# Nanobody mutations at the surface of glycine cleavage system H protein

The target was glycine cleavage system H protein from Betaproteobacteria.

Target sequence: MTTVAGHPFPEGLHYLVEHDVWAELADDGTARVGITAMGIALSGEVYMCRPKPVGLAIAQGRAIAVVELAKSIVSVKCPVGGTVVEVNEALADAPEWVHREPYGRGWIARLRLADWAADAPQLVHGAAVEPAMREHARLMQLA

Starting nanobody, numbered sequentially like the target: DVQLVESGGGLVQPGGSLRLSCAASESISNAWYNAWYRQGPGEQRELVAVIRSSGRTNYADSVKGRFTISRDNAKNMVYLLMSNLRPEDTAVYYCNRDALEPWGQGTQVTVSS

Here is the predicted structure of the unmutated complex.
């Protein structure tokens, strides 16, 4: 568990740093996606989280979900490209899991990866996470 | 493709009550969220109240305790009961599902003495 500016970044995830999103690869060619704890801290309380529907093809960096905050509607950018194969149905009733357990019950969607080799260079993982997130936090004036 | 039509707005004195209605052209049961928003002059549209598919509700702090959102799935209706109205509640009120476009024309609520 890496911690930057007081926010956790679990080991084994891939991060699209500038959009505050994570991907968890599975061994079956899919990945779960969600928002980082640091990204949620910048956004505040989540009142709605509506993922794109199952079957939709999403390119890396395009919207995977819409999140409602107190005074704004925000697009959640997808860290990977693929086709949505599962959405977190619990968010229909309990969107607060997005900020209460961003790496657990707050996962948003699962995608079947279209081209991992093309997407992976844009993601940060392993030992590179701490310095990348430290710079990101500095730019967002969190540190 | 679902059309949402707001109604029930009007002019009311401070402390008064209004009930807004949102009529949907099709079933609202597939929506995860049905919500009311408002937009005052020169302001951004803001969330007022949301009712989730389970029936759980959330309210903006500024209206908590005064406004009540409800729905009738059989009639495809969403309601906003507004009580103890204040001049700062003056706005165009919009209903929406899942925060999707397009937005309706809204219904004007004006609270003034």

All structures and binding effects described here, however plausible, were predicted rather than measured.

## Round 1: R52G and R56G

Together, the CDR2 mutations R52G and R56G were predicted to destabilize the complex severely. Both arginines had formed hydrogen bonds to the backbone of target Asp93 and salt bridges with Glu96, and Arg56 had also paired with the Asp93 side chain. Glycine offers neither charge nor reach, which probably explained why no reliable binding pose emerged. The starting design remained the template, the best design so far.

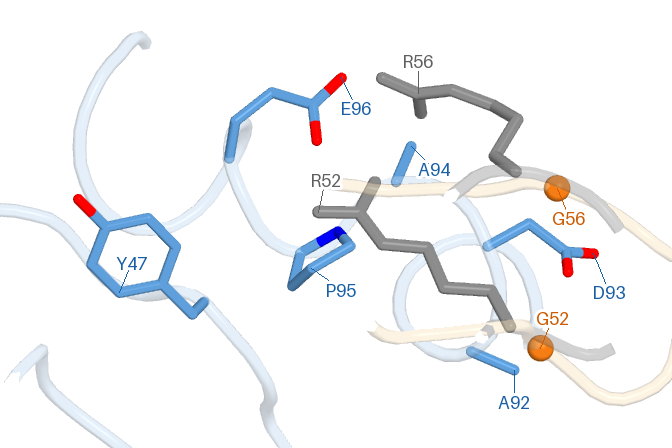
R52G and R56G near target Asp93, Pro95 and Glu96, with old side chains gray, new ones orange and target residues blue. Throughout, dashed lines are the polar contacts of just the one model drawn; the text counts only contacts that most of the models share.

## Round 2: Y33L

With Y33L in CDR1, the nanobody was predicted to bind far more weakly. Tyr33 had rested against target Met48, Cys49 and Ala92 while hydrogen-bonding to the backbone of Cys49 and Leu91. The variant could not be placed with confidence, suggesting that a greasy side chain was no substitute for a ring bearing a hydroxyl.

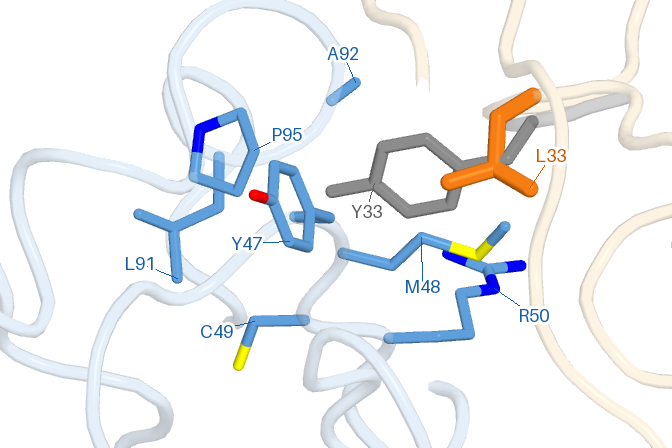
Y33L, laid onto the earlier design's pose, near target Met48, Cys49, Leu91 and Ala92.

## Round 3: I28V

I28V in CDR1 was computed to be about neutral. Neither isoleucine nor valine made lasting contact with the target, so removing a methyl group probably mattered little. The template kept Ile28.

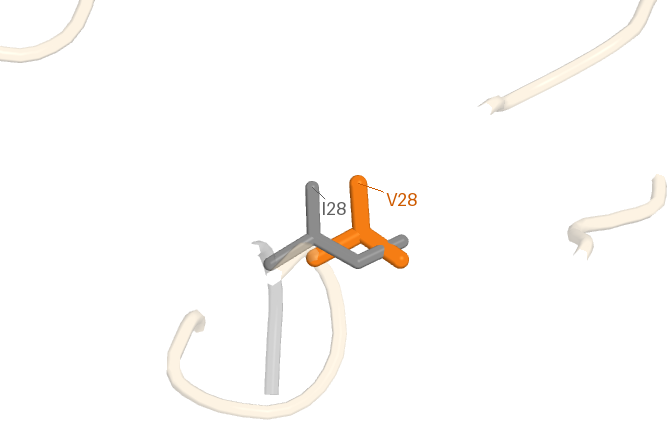
I28V, with no target residue close enough to be drawn.

## Round 4: R56I

The modelled interface deteriorated sharply with R56I in CDR2, and no dependable pose remained. Isoleucine could not reproduce the arginine's bonds to target Asp93 and Glu96. This single mutation suggested that Arg56 mattered in its own right, as a long, positive hydrogen-bond donor beside acidic groups.

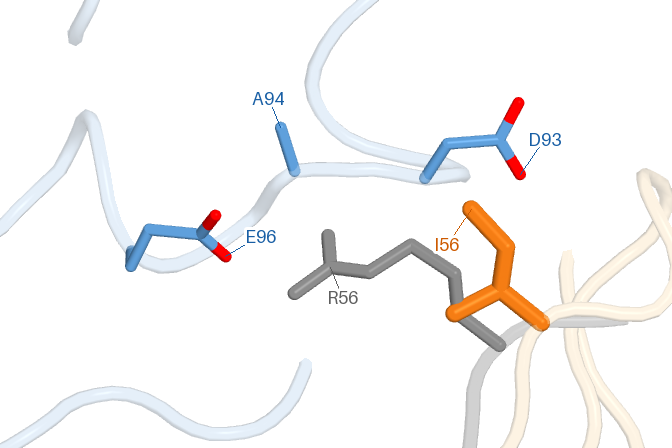
R56I near target Asp93, Ala94 and Glu96.

## Round 5: R52E

R52E in CDR2 was computed to be strongly unfavorable. Arg52 had lain along target Asp93 and Pro95 and formed a salt bridge with Glu96. The variant's placement was uncertain, but repulsion between glutamate and those acidic target residues was a likely cause.

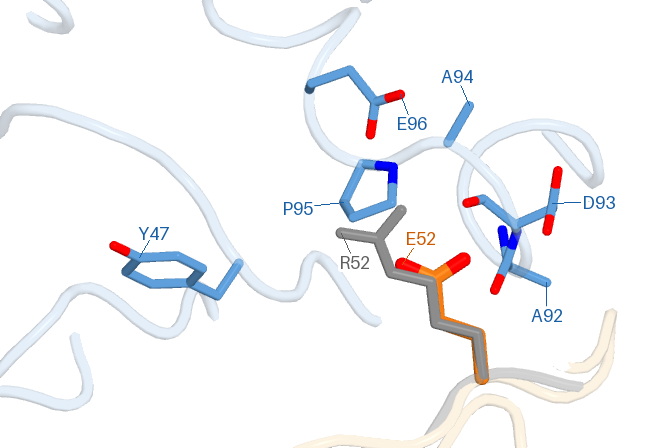
R52E, laid onto the earlier design's pose, near target Asp93, Pro95 and Glu96.

## Round 6: W32S and R56H

Combining W32S in CDR1 with R56H in CDR2 was predicted to destabilize the complex greatly, leaving no trustworthy pose. Trp32 had covered target Arg50, Pro51, Val87, Glu89, Leu91 and Ala92, a surface too broad for serine. Histidine, shorter than arginine and mostly uncharged, seemed a poor partner for target Asp93 and Glu96. Either mutation could have been responsible.

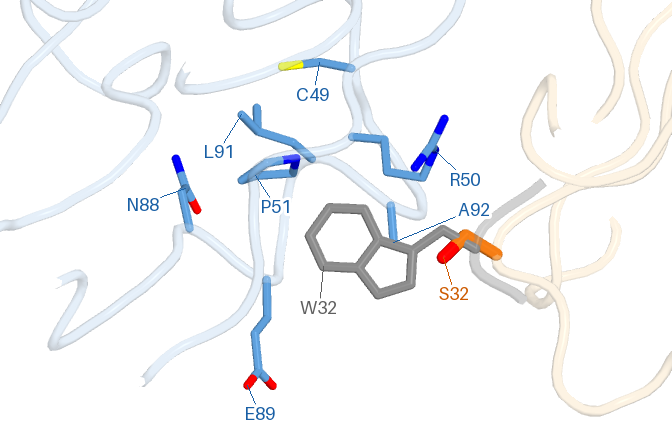
W32S near target Arg50, Pro51, Glu89, Leu91 and Ala92.

## Round 7: S53R

The variant carrying S53R in CDR2 was predicted to bind more tightly. Serine had only grazed target Ala92, whereas arginine reached Glu89 and formed a salt bridge, apparently exploiting another acidic partner. Elsewhere, binder Leu47 gained a backbone-to-backbone hydrogen bond with target Ala70, and binder Ser54 gained a backbone hydrogen bond to target Asp93. This variant became the template.

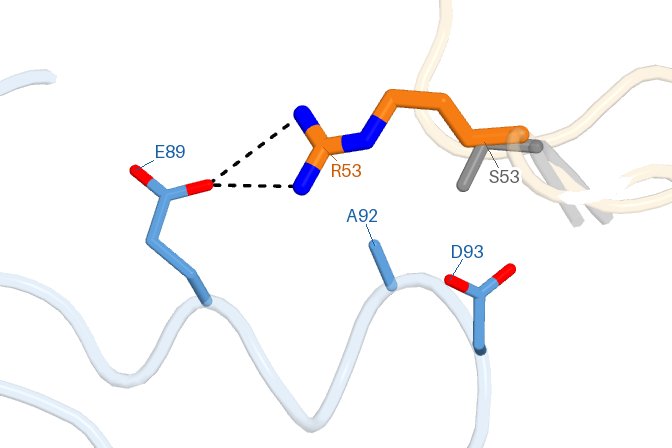
S53R near target Glu89, Ala92 and Asp93.

## Round 8: Y33I

Y33I in CDR1 was computed to be unfavorable. In this template's model, Tyr33 touched target Met48 and hydrogen-bonded to Glu68; isoleucine kept only the Met48 contact. Binder Asp98 traded its salt bridge with target Arg50 for a backbone hydrogen bond, binder Val50 lost target Met48, and binder Trp32 exchanged target Val87 for Cys49. Losing the ring and hydroxyl seemed to unsettle the neighbors too, and Tyr33 stayed.

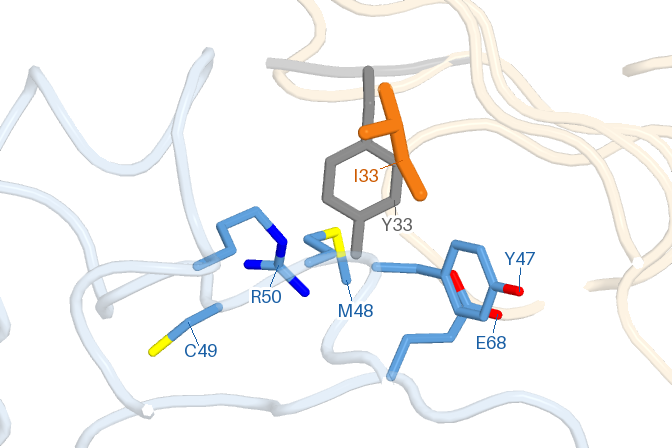
Y33I near target Met48, Cys49, Arg50 and Glu68.

## Round 9: R56W and D98S

When R56W in CDR2 was paired with D98S in CDR3, the modelled interface deteriorated drastically. Arg56 had bonded to the backbone of target Asp93 and paired with Glu96, while Asp98 had formed a salt bridge with target Arg50. Both replacements were uncharged, and no convincing pose was found. Since position 56 had already proved sensitive, the cost of losing Asp98 remained unknown.

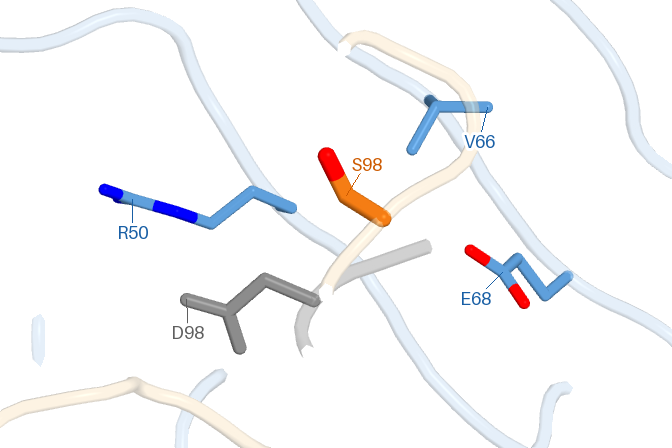
D98S near target Arg50, Val66 and Glu68.

## Round 10: A99L

A99L in CDR3 was predicted to stabilize the complex. Alanine had touched target Glu68 and Ile73; leucine retained these and extended to Met48, Val66 and Val67. The larger side chain probably buried more of this mostly nonpolar strand surface. Leu99 joined Arg53 in the template.

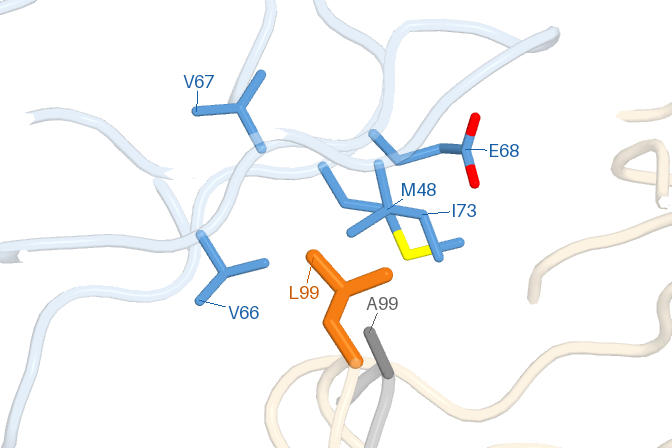
A99L near target Met48, Val66, Val67, Glu68 and Ile73.

## Round 11: N34M and R52K

The modelled interface improved with N34M in CDR1 and R52K in CDR2. Position 34 had no persistent target contact before or after. In this template, Arg52 had hydrogen-bonded to the backbone of target Tyr47; lysine instead formed a salt bridge with Glu96 while staying against Asp93 and Pro95. Binder Arg53 lost a contact with target Ala92.

The salt bridge was a plausible benefit, but an indirect effect of Met34 could not be excluded. Both mutations entered the template.

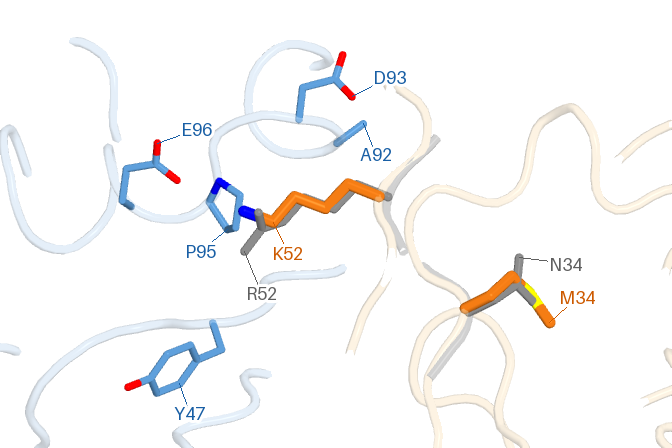
R52K and N34M, shown with target Tyr47, Asp93, Pro95 and Glu96.

## Round 12: W32T and R53W

A variant with W32T in CDR1 and R53W in CDR2 was predicted to bind much more weakly, and its pose was unresolved. Threonine was presumably too small for the patch that Trp32 had covered around target Pro51 and Leu91, and tryptophan lacked the charge with which Arg53 had engaged target Glu89. Their separate costs could not be told apart.

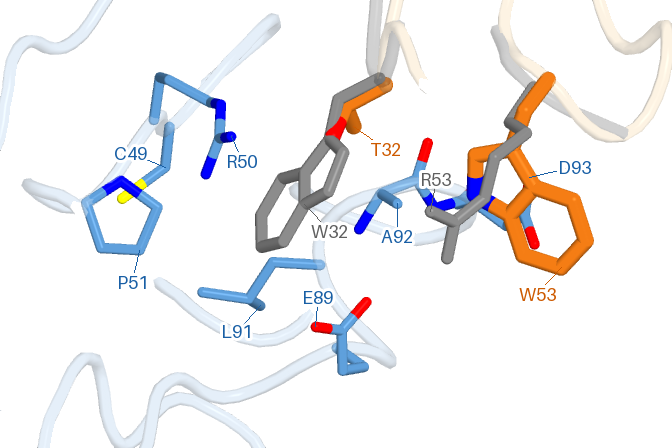
W32T and R53W, laid onto the earlier design's pose, near target Pro51, Glu89, Leu91 and Ala92.

## Round 13: Y33M and S54K

Y33M in CDR1 with S54K in CDR2 was computed to be highly unfavorable. Here Tyr33 had contacted target Met48, Cys49, Arg50, Ala92 and Pro95, with hydrogen bonds to the Cys49 and Leu91 backbone. Methionine retained only Met48. Lys54 stayed against target Asp93 and kept the backbone hydrogen bond, but lost the one made by serine's side chain.

In the binder's framework, Tyr37 lost target Met48 and Ile73, and Leu47 lost Met48, although binder Trp32 gained target Cys49. Adding positive charge near Asp93 was evidently not enough to rescue the pair, and the template was unchanged.

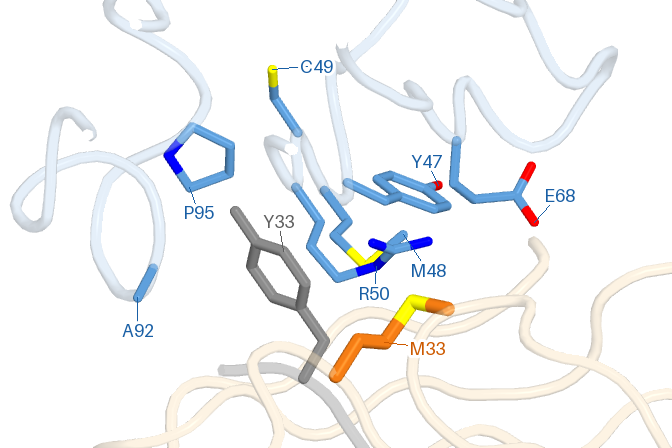
Y33M near target Met48, Cys49, Arg50, Ala92 and Pro95.

## Round 14: Y33M and S54G

Pairing Y33M in CDR1 with S54G in CDR2 was predicted to destabilize the complex heavily, and no credible pose resulted. Methionine lacked the hydroxyl for Tyr33's bonds to the target backbone, and glycine lacked the one Ser54 had offered target Asp93. The shared Y33M was a natural suspect across this round and the previous one, but both also removed Ser54.

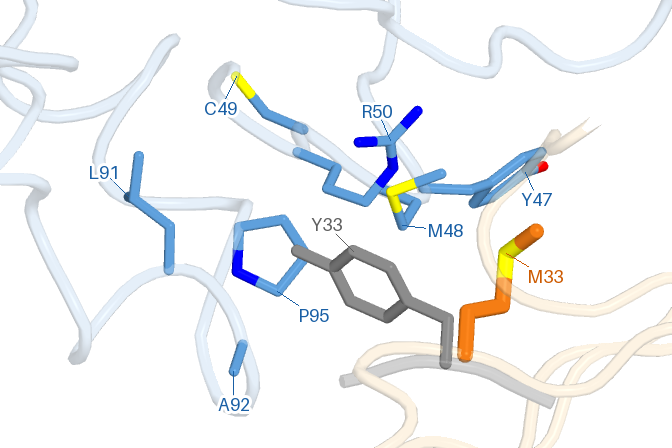
Y33M near target Met48, Cys49, Leu91 and Ala92.

## Round 15: K52R and L99G

With K52R in CDR2 and L99G in CDR3, the modelled interface deteriorated markedly. Arginine returned to the backbone of target Tyr47, giving up lysine's salt bridge with Glu96. Glycine only brushed target Met48, vacating the surface leucine had covered, and binder Tyr37 lost target Met48 and Ile73. Because earlier templates had tolerated Arg52, L99G seemed the likelier main cause, though it was not tested alone.

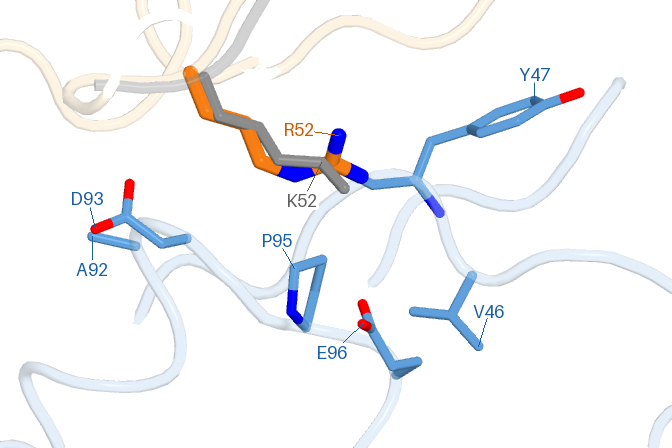
K52R near target Tyr47, Asp93, Pro95 and Glu96.

## The best design and what the target favored

The round 11 template, carrying N34M, R52K, S53R and A99L, was best overall. It had a confidently modelled interface and was predicted to bind far more tightly than the starting nanobody.

Final sequence: DVQLVESGGGLVQPGGSLRLSCAASESISNAWYMAWYRQGPGEQRELVAVIKRSGRTNYADSVKGRFTISRDNAKNMVYLLMSNLRPEDTAVYYCNRDLLEPWGQGTQVTVSS

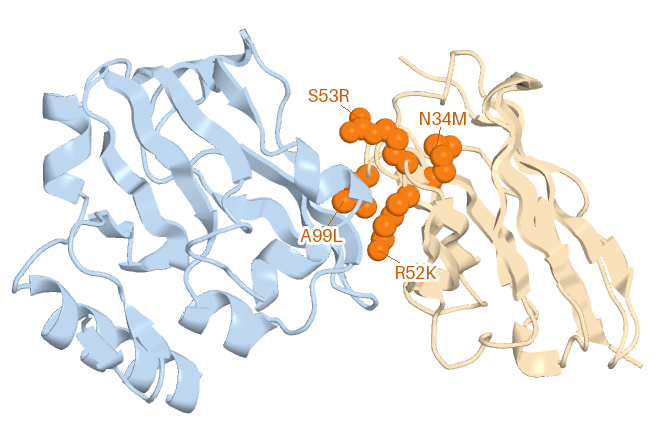
The final complex, with the target pale blue, the binder pale orange and side chains that differ from the start as orange spheres.

The predictions favored positive CDR2 side chains facing the target's acidic helical residues: lysine at 52 near Glu96, arginine at 53 near Glu89, and arginine at 56 near Asp93. In CDR1 they favored tyrosine at 33, combining a ring against target Met48 with a hydrogen-bonding hydroxyl. In CDR3 they favored leucine at 99, covering target Met48, Val66, Val67 and Ile73.

Binder Trp32, Ser54 and Asp98 appeared worth keeping for broad coverage, hydrogen bonding to target Asp93 and pairing with target Arg50, respectively, though each was changed only alongside another mutation. Framework residues Tyr37, Glu46, Leu47 and Trp103 also touched the target but were never varied.

The predictions argued against negative charge at binder position 52, loss of the arginine at 56 and aliphatic replacements at 33. With less certainty, they also disfavored small side chains at 32 and 99.